How does a binder grip a surface where acidic side chains, exposed backbone and greasy groups lie close together? Hydrophobic groups favor burial, but burying a polar neighbor is costly unless it finds a partner. That was the problem facing a nanobody designed against an SRPBCC family protein from Thermomonas. All structures and binding effects here were computational predictions, with no experimental measurements behind them.

The target: MANRNWVLAGMLVALPAIAEDVAFEGHTLEVDASREARPIMGMRGTRYSIPGSASQIVGRVQYCAAQQPAAITIESVDAEAGRLVAGSRAAYRQKGRRSVRARMTVETGEGNFLVVFTDLATASADTGGFAPLIQQDGAGWESALEAVIGIEQPLLDCMFR

The starting nanobody, numbered sequentially along its chain: QVQLQESGGGLVQAGDSLRLSCAASGRTDSIRTTGWFRQAPGKEREFVAGILWPNGNTHYADFVKGRFTISRDNVKNTVYLQMNSLKPEDTAVYYCAAGNYFGFTTRPEKYDYWGQGTQVTVSS

Co-folded model of the target and the binder:
Amino acid sequence: MANRNWVLAGMLVALPAIAEDVAFEGHTLEVDASREARPIMGMRGTRYSIPGSASQIVGRVQYCAAQQPAAITIESVDAEAGRLVAGSRAAYRQKGRRSVRARMTVETGEGNFLVVFTDLATASADTGGFAPLIQQDGAGWESALEAVIGIEQPLLDCMFR
Amino acid sequence: QVQLQESGGGLVQAGDSLRLSCAASGRTDSIRTTGWFRQAPGKEREFVAGILWPNGNTHYADFVKGRFTISRDNVKNTVYLQMNSLKPEDTAVYYCAAGNYFGFTTRPEKYDYWGQGTQVTVSS
């Protein structure tokens, strides 16, 4: 019995990410609990109710975000899909000056919107190198996320004016 | 410059309902959010529910599981907490808190004004 070479189809089997939801300051953190470092993959806020169609609400989000030019840089607006994507950043203090950055995505629907932060990273003002947020004692993730929530406050104030 | 007064607490049996009120007075035009907190003996103060004043959006702690409802009467500047299906573990002093913070936070230090609290005791 002679075995011939066989070629297996080269498929990369992606295992599902193990996400753990963690409550923080009226927000929900998505934490990758499958990794020892427990990186914080995202933070989503409350789904807010507001009058308007998805396209009208994303237009208002665009207007309100543009009022925060130091903290928010709009990257894309898709009024048909009801989606805005922006870079966001804030300075804060934790044993010295630090910066946090995140991708801000706003998803709008009929009469509602949701703000989601992803690609969360923090840096010391002294070193400047950004590193991901990790949910570990002493890593300072709480102060960084409070700074990100601070970006949200003027946006929400404008939205509900 | 804002004063908060809770009322409606008392002694009830498990399964009963209570309605707490939080009347706001003073310069209430600065209020953006009101939250209910509770503190059981030997435990830290914990968030129960919150309501935004401009639009009535609400947020609840996970342990509420649909048993409590927060609401607001903007004519009376009064926030209510309707508590149904009460359990002995709901026994605590309930505090009303208010602030100009937009959104919902579970950190007590973010709230500028506090009531004196009202006792809720649920016997089995």
């Amino acid at each position: 019995m002679a075995n011939r070479n066989w070629v297996l189809a080269g498929m990369l089997v992606a295992l599902p990410a193990i996400a753990e939801d963690v409550a923080f300051e009226g927000h929900t953190l998505e934490v990758d609990a499958s990794r020892e470092a427990r990186p914080i993959m995202g933070m989503r806020g409350t789904r807010y109710s507001i009058p308007g169609s998805a396209s009208q609400i994303v237009g208002r989000v665009q207007y309100c975000a543009a009022q925060q030019p130091a903290a928010i840089t709009i990257e894309s607006v898709d009024a048909e899909a009801g989606r805005l994507v922006a870079g966001s950043r804030a300075a804060y203090r934790q044993k010295g000056r630090r910066s946090v950055r995140a991708r801000m995505t706003v998803e709008t629907g009929e009469g509602n919107f949701l703000v989601v932060f992803t690609d969360l990273a923090t840096a010391s003002a002294d070193t400047g190198g950004f590193a991901p947020l990790i949910q570990q004692d002493g890593a300072g993730w709480e102060s960084a996320l409070e700074a990100v929530i601070g970006i949200e406050q003027p946006l929400l104030d404008c939205m509900f004016r | 410059q804002v004063q908060l007064q809770e009322s409606g607490g008392g002694l009830v049996q498990a399964g009963d309902s209570l309605r707490l009120s939080c009347a706001a007075s003073g310069r209430t035009d600065s209020i953006r959010t009101t939250g209910w907190f509770r503190q059981a003996p030997g435990k830290e103060r914990e968030f129960v529910a919150g309501i935004l004043w401009p639009n009535g959006n609400t947020h609840y702690a996970d342990f509420v599981k649909g048993r409590f409802t927060i609401s607001r009467d903007n004519v009376k500047n009064t926030v209510y907490l309707q508590m149904n299906s009460l359990k002995p573990e709901d026994t605590a002093v309930y505090y009303c808190a208010a602030g100009n913070y937009f959104g919902f936070t579970t950190r007590p230090e973010k709230y500028d004004y506090w009531g004196q609290g009202t006792q809720v005791t649920v016997s089995s």

The target offered a helical face, including E146, Q153, L156, D157 and F160, and loops carrying E25, G26 and T46 through S49. Each mutant was built on the best design so far, the incumbent, and compared with it.

## Mutant 1: G103W/T105D

With G103W/T105D in CDR3, the binder was predicted to underperform the starting design. G103 had only grazed the target's Y48 and Q153, while T105 hydrogen-bonded to target E25. The mutant had no reliable pose. Tryptophan may have been too bulky, or aspartate repelled by E25.

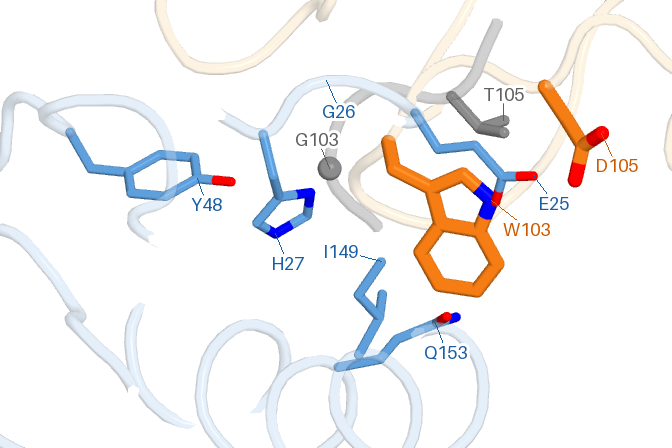
G103W/T105D near target E25, Y48 and Q153, with old side chains in gray, new ones in orange and target residues in blue. In every panel, a dashed line is a polar contact in that particular model; a bond that most other predictions lack is treated as absent in the text.

## Mutant 2: G103N/R107F

Carrying G103N/R107F, the binder was probably weaker than the incumbent. In CDR3, R107 had rested against target E25 and formed a salt bridge with target E146, which phenylalanine cannot do. Asparagine also added bulk at the glycine. With no trustworthy pose, neither could be singled out.

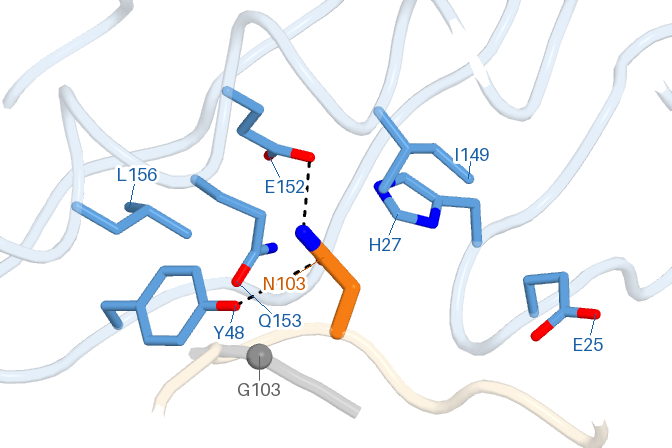
G103N near target Y48, Q153 and L156.

## Mutant 3: N57K/F102W

Bearing N57K/F102W, the nanobody was expected to bind less strongly. N57 in CDR2 had touched target Y48 and hydrogen-bonded to the S49 backbone. F102 in CDR3 had covered target L156, D157 and F160, its backbone bonding to Q153. The longer lysine or larger ring may not have fitted, but the new pose was uncertain.

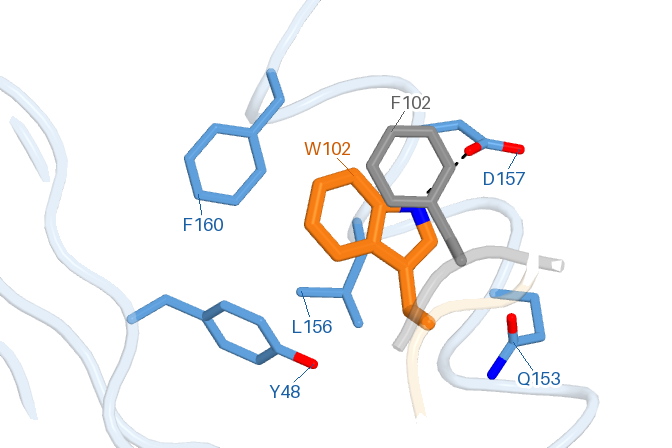
F102W near target L156, D157 and F160.

## Mutant 4: R107E

R107E underperformed the incumbent in predicted binding. No dependable pose emerged, but this lone replacement suggested a simple explanation: it removed the salt bridge to target E146 and brought a negative charge to a spot flanked by that glutamate and E25.

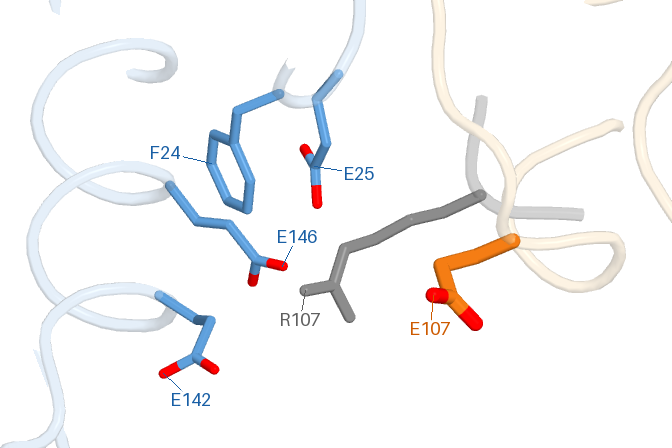
R107E near target E25 and E146.

## Mutant 5: Y101T/F102L

Y101T/F102L probably made a weaker binder. Two CDR3 rings were removed, one that had leaned on target Q153 and one that had covered L156, D157 and F160. The smaller side chains may have left gaps along the helix, though the mutant could not be placed reliably.

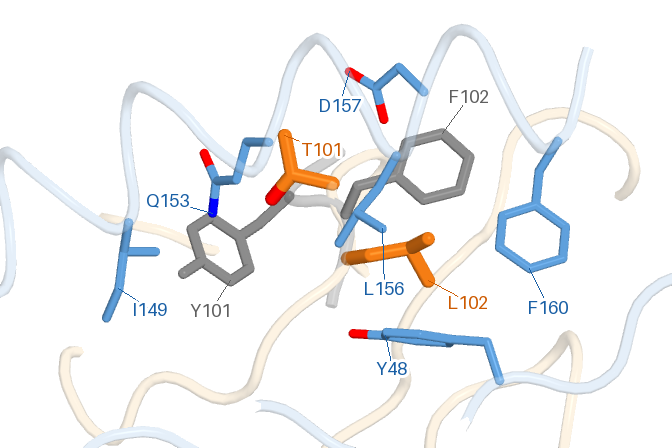
Y101T/F102L near target Q153, L156 and F160.

## Mutant 6: G103K/R107Y

With G103K/R107Y, modelled binding was weaker, and the pose was unresolved. Tyrosine could not preserve the salt bridge to target E146, and a lysine at binder position 103 apparently did not compensate. The starting design remained the incumbent.

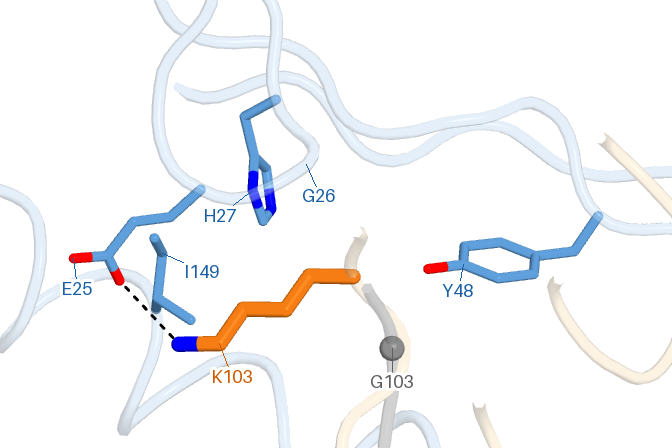
G103K near target E25, H27 and Y48.

## Mutant 7: N55D

N55D, in CDR2, was predicted to outperform the incumbent by a wide margin. N55 had simply rested on target F160. D55 kept that contact, settled against target S49 and hydrogen-bonded to its backbone. A carboxylate is a strong acceptor for an exposed backbone NH, which plausibly anchored the loop.

Elsewhere, binder N57 gained contact with target T46 and a bond to the R47 backbone, while R32 in CDR1 formed a salt bridge with target D157. This mutant became the incumbent.

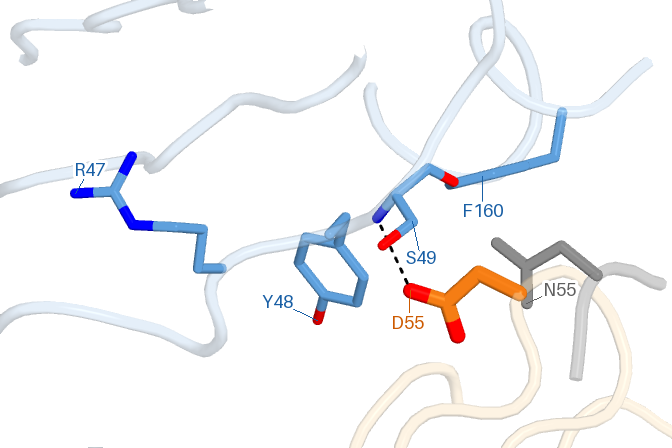
N55D near target S49 and F160.

## Mutant 8: L52Y/F102N

Carrying L52Y/F102N, the binder was probably stronger still. In CDR2, L52 had touched target Y48, whereas Y52 reached both Y48 and F160. N102 gave up phenylalanine's packing on those rings but retained the L156 contact and its backbone bond to Q153. It added hydrogen bonds to target D157 and the Q153 backbone.

The pair may have divided the labor, with tyrosine covering the rings and asparagine satisfying polar groups. Binder Y101 lost contact with target I149, and F104 lost a backbone bond to target G26, but T106 and R107 gained contacts with target E25 and E146, respectively. Both replacements were carried forward.

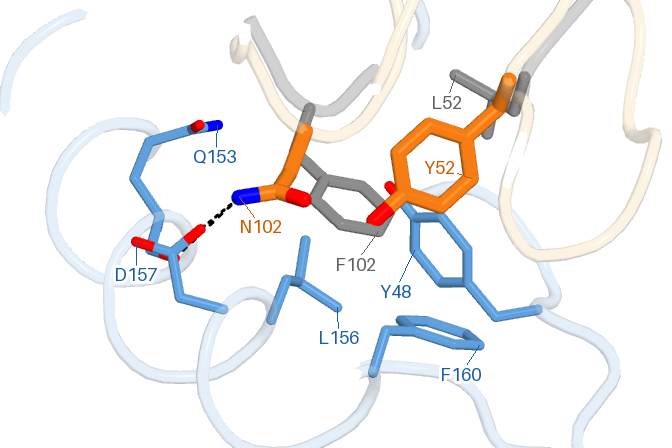
L52Y/F102N near target Y48, D157 and F160.

## Mutant 9: N57R/N102Q

Bearing N57R/N102Q, the nanobody was expected to bind far less strongly. Its two asparagines had made short-range hydrogen bonds, N57 to the target's R47 backbone and N102 to Q153 and D157. Longer side chains may have overshot those partners, although no credible pose was available to show it.

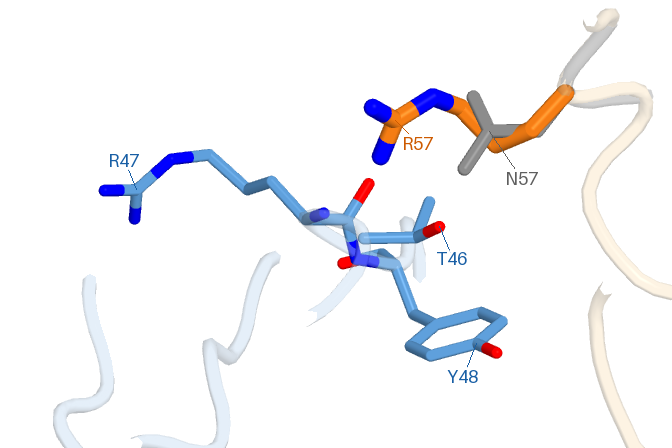
N57R near target T46, R47 and Y48, overlaid on the earlier design's pose.

## Mutant 10: H59S/Y101L

H59S/Y101L fell far short of the incumbent in predicted binding. H59 in CDR2 had only brushed target G26, and Y101 had rested on target Q153. The mutant lacked a convincing pose, and those modest contacts did not explain so large a loss.

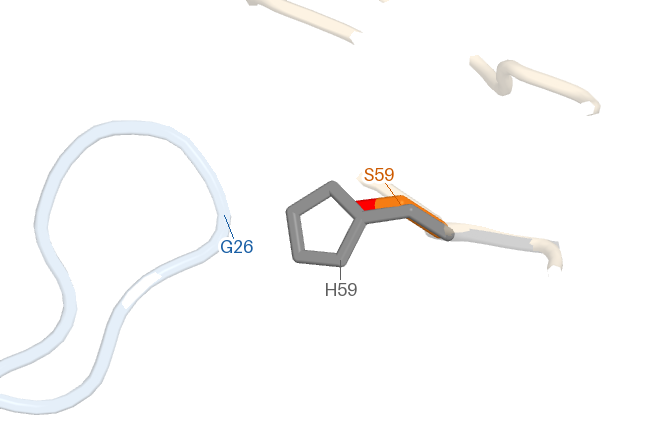
H59S near target G26, overlaid on the earlier design's pose.

## Mutant 11: Y52I

Carrying Y52I alone, the binder was probably much weaker, and its pose was uncertain. Tyrosine had spanned target Y48 and F160, a reach that short, branched isoleucine likely lacked. Leucine had served here earlier, but binder F102 had then been present to cover F160.

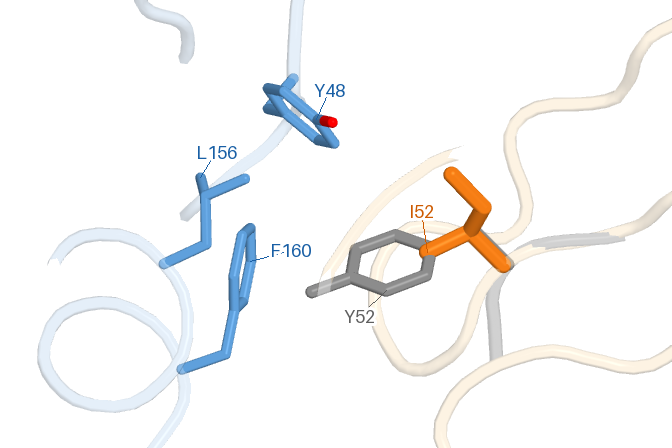
Y52I near target Y48 and F160, overlaid on the earlier design's pose.

## Mutant 12: N102T/R107E

With N102T/R107E, computed binding dropped steeply, leaving no reliable pose. The charge reversal beside target E25 and E146 had already been unfavorable alone. Threonine may have added to the cost by falling short of target D157.

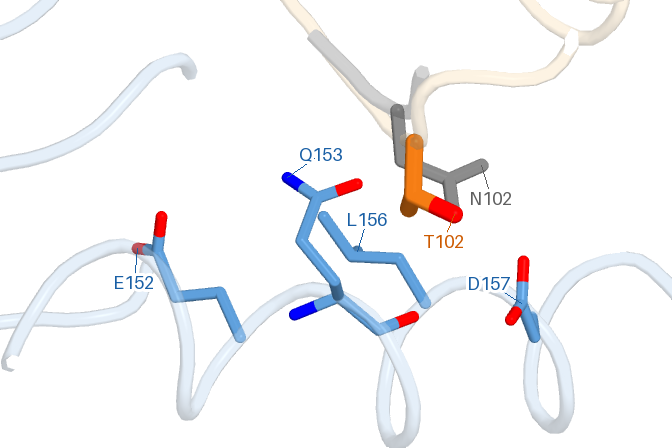
N102T near target Q153 and D157, overlaid on the earlier design's pose.

## Mutant 13: D55N/N102T

D55N/N102T was predicted to underperform the incumbent badly. It removed both the carboxylate bonded to the target's S49 backbone and the amide bonded to D157. The pose was unsettled, and since the reversion undid a large gain, threonine's share remained unknown.

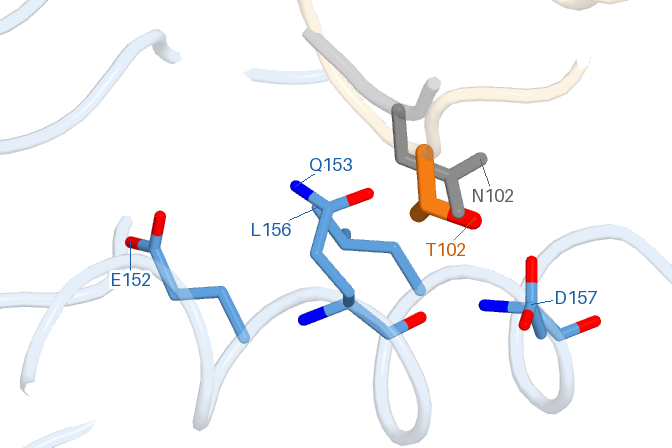
N102T near target Q153, L156 and D157, overlaid on the earlier design's pose.

## Mutant 14: P54K/F104H

P54K/F104H probably made a far weaker binder. In CDR2, K54 still touched target F160, as proline had. In CDR3, H104 packed against target T46, which phenylalanine had only skimmed, but binder T106 lost its hydrogen bonds to target E25. Those bonds, or proline's stiffening of the loop, may have outweighed the new contact.

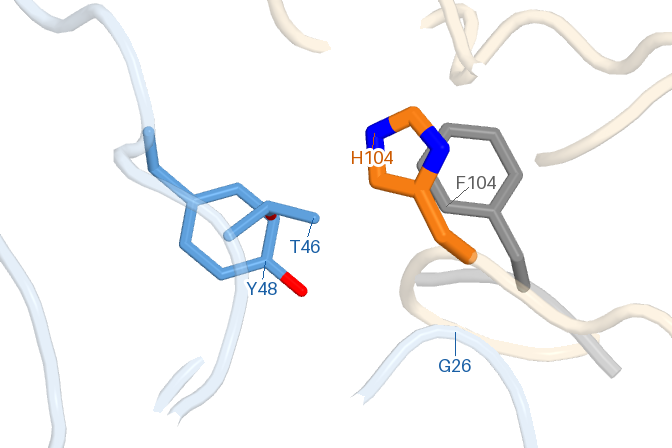
F104H near target G26, T46 and Y48.

## Mutant 15: P54E/N102Y

Bearing P54E/N102Y, the nanobody was expected to bind much less strongly and could not be positioned with confidence. Glutamate put a charge where proline had met target F160. Tyrosine replaced the amide bonded to target D157 and may have crowded binder Y52.

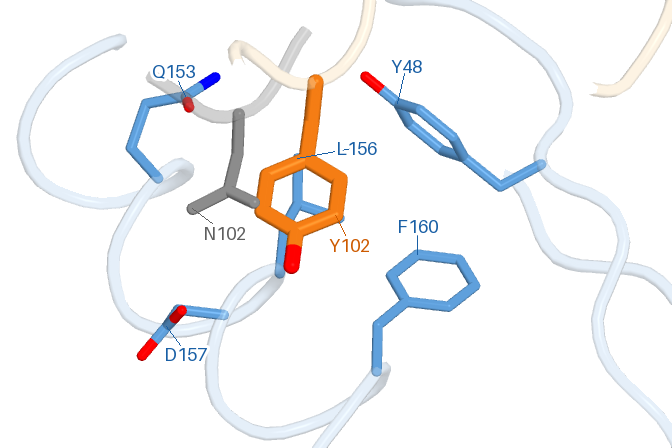
N102Y near target Y48, D157 and F160.

## Mutant 16: T105N/R107K

T105N/R107K outperformed the incumbent in predicted binding. K107 preserved the salt bridge to target E146 and the contact with E25, while N105 rested against E25 without threonine's hydrogen bond.

Farther away, binder R32 bonded to the target's F160 backbone, N57 bonded to S49, and H59 met T46. Binder D55 lost contact with target F160, Y101 left Q153, and N102 lost its bond to the Q153 backbone. The gain may have reflected this overall resettling, since the local contacts hardly explained it. Both replacements were kept.

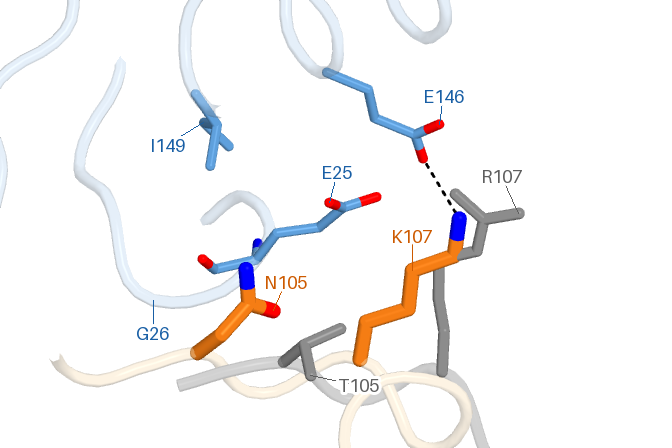
T105N/R107K near target E25 and E146.

## Mutant 17: Y52L/G103I

Carrying Y52L/G103I, the binder was probably far weaker than the incumbent, with no dependable pose. Leucine removed the ring spanning target Y48 and F160, while isoleucine added bulk where glycine had grazed target Y48 and L156. Either could have been responsible.

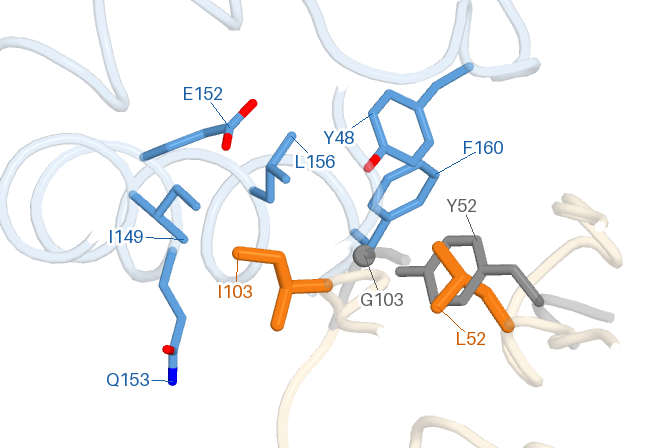
Y52L/G103I near target Y48, L156 and F160.

## The final design

The best design was mutant 16, carrying L52Y/N55D/F102N/T105N/R107K. It had a confidently modelled interface and was predicted to bind far better than the start.

Its sequence: QVQLQESGGGLVQAGDSLRLSCAASGRTDSIRTTGWFRQAPGKEREFVAGIYWPDGNTHYADFVKGRFTISRDNVKNTVYLQMNSLKPEDTAVYYCAAGNYNGFNTKPEKYDYWGQGTQVTVSS

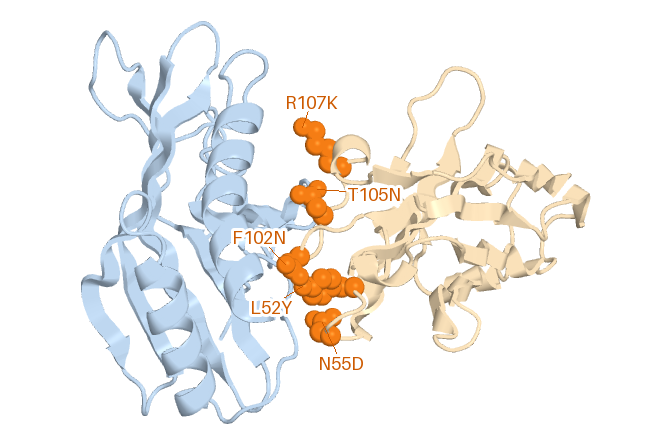
The whole final complex, with the target in pale blue, the binder in pale orange and side chains that differ from the start as orange spheres.

## What the predictions favored

Single replacements gave the clearest lessons. The predictions favored aspartate at binder position 55 to meet the target's S49 backbone, and tyrosine at 52 to span target Y48 and F160. At binder position 107, they favored a positive charge facing target E146 and disfavored glutamate.

Paired replacements gave more tentative support to short amides: binder N57 beside target R47 and S49, N102 beside target D157 when accompanied by Y52, and N105 against target E25 when accompanied by K107. Binder R32, H59, F104 and T106 completed the modelled interface.

The predictions also argued for keeping binder P54 and G103, although neither was replaced alone. Overall, they favored an aromatic ring against the target's rings, compact hydrogen-bonding groups along its backbone, and no added negative charge beside E25 and E146.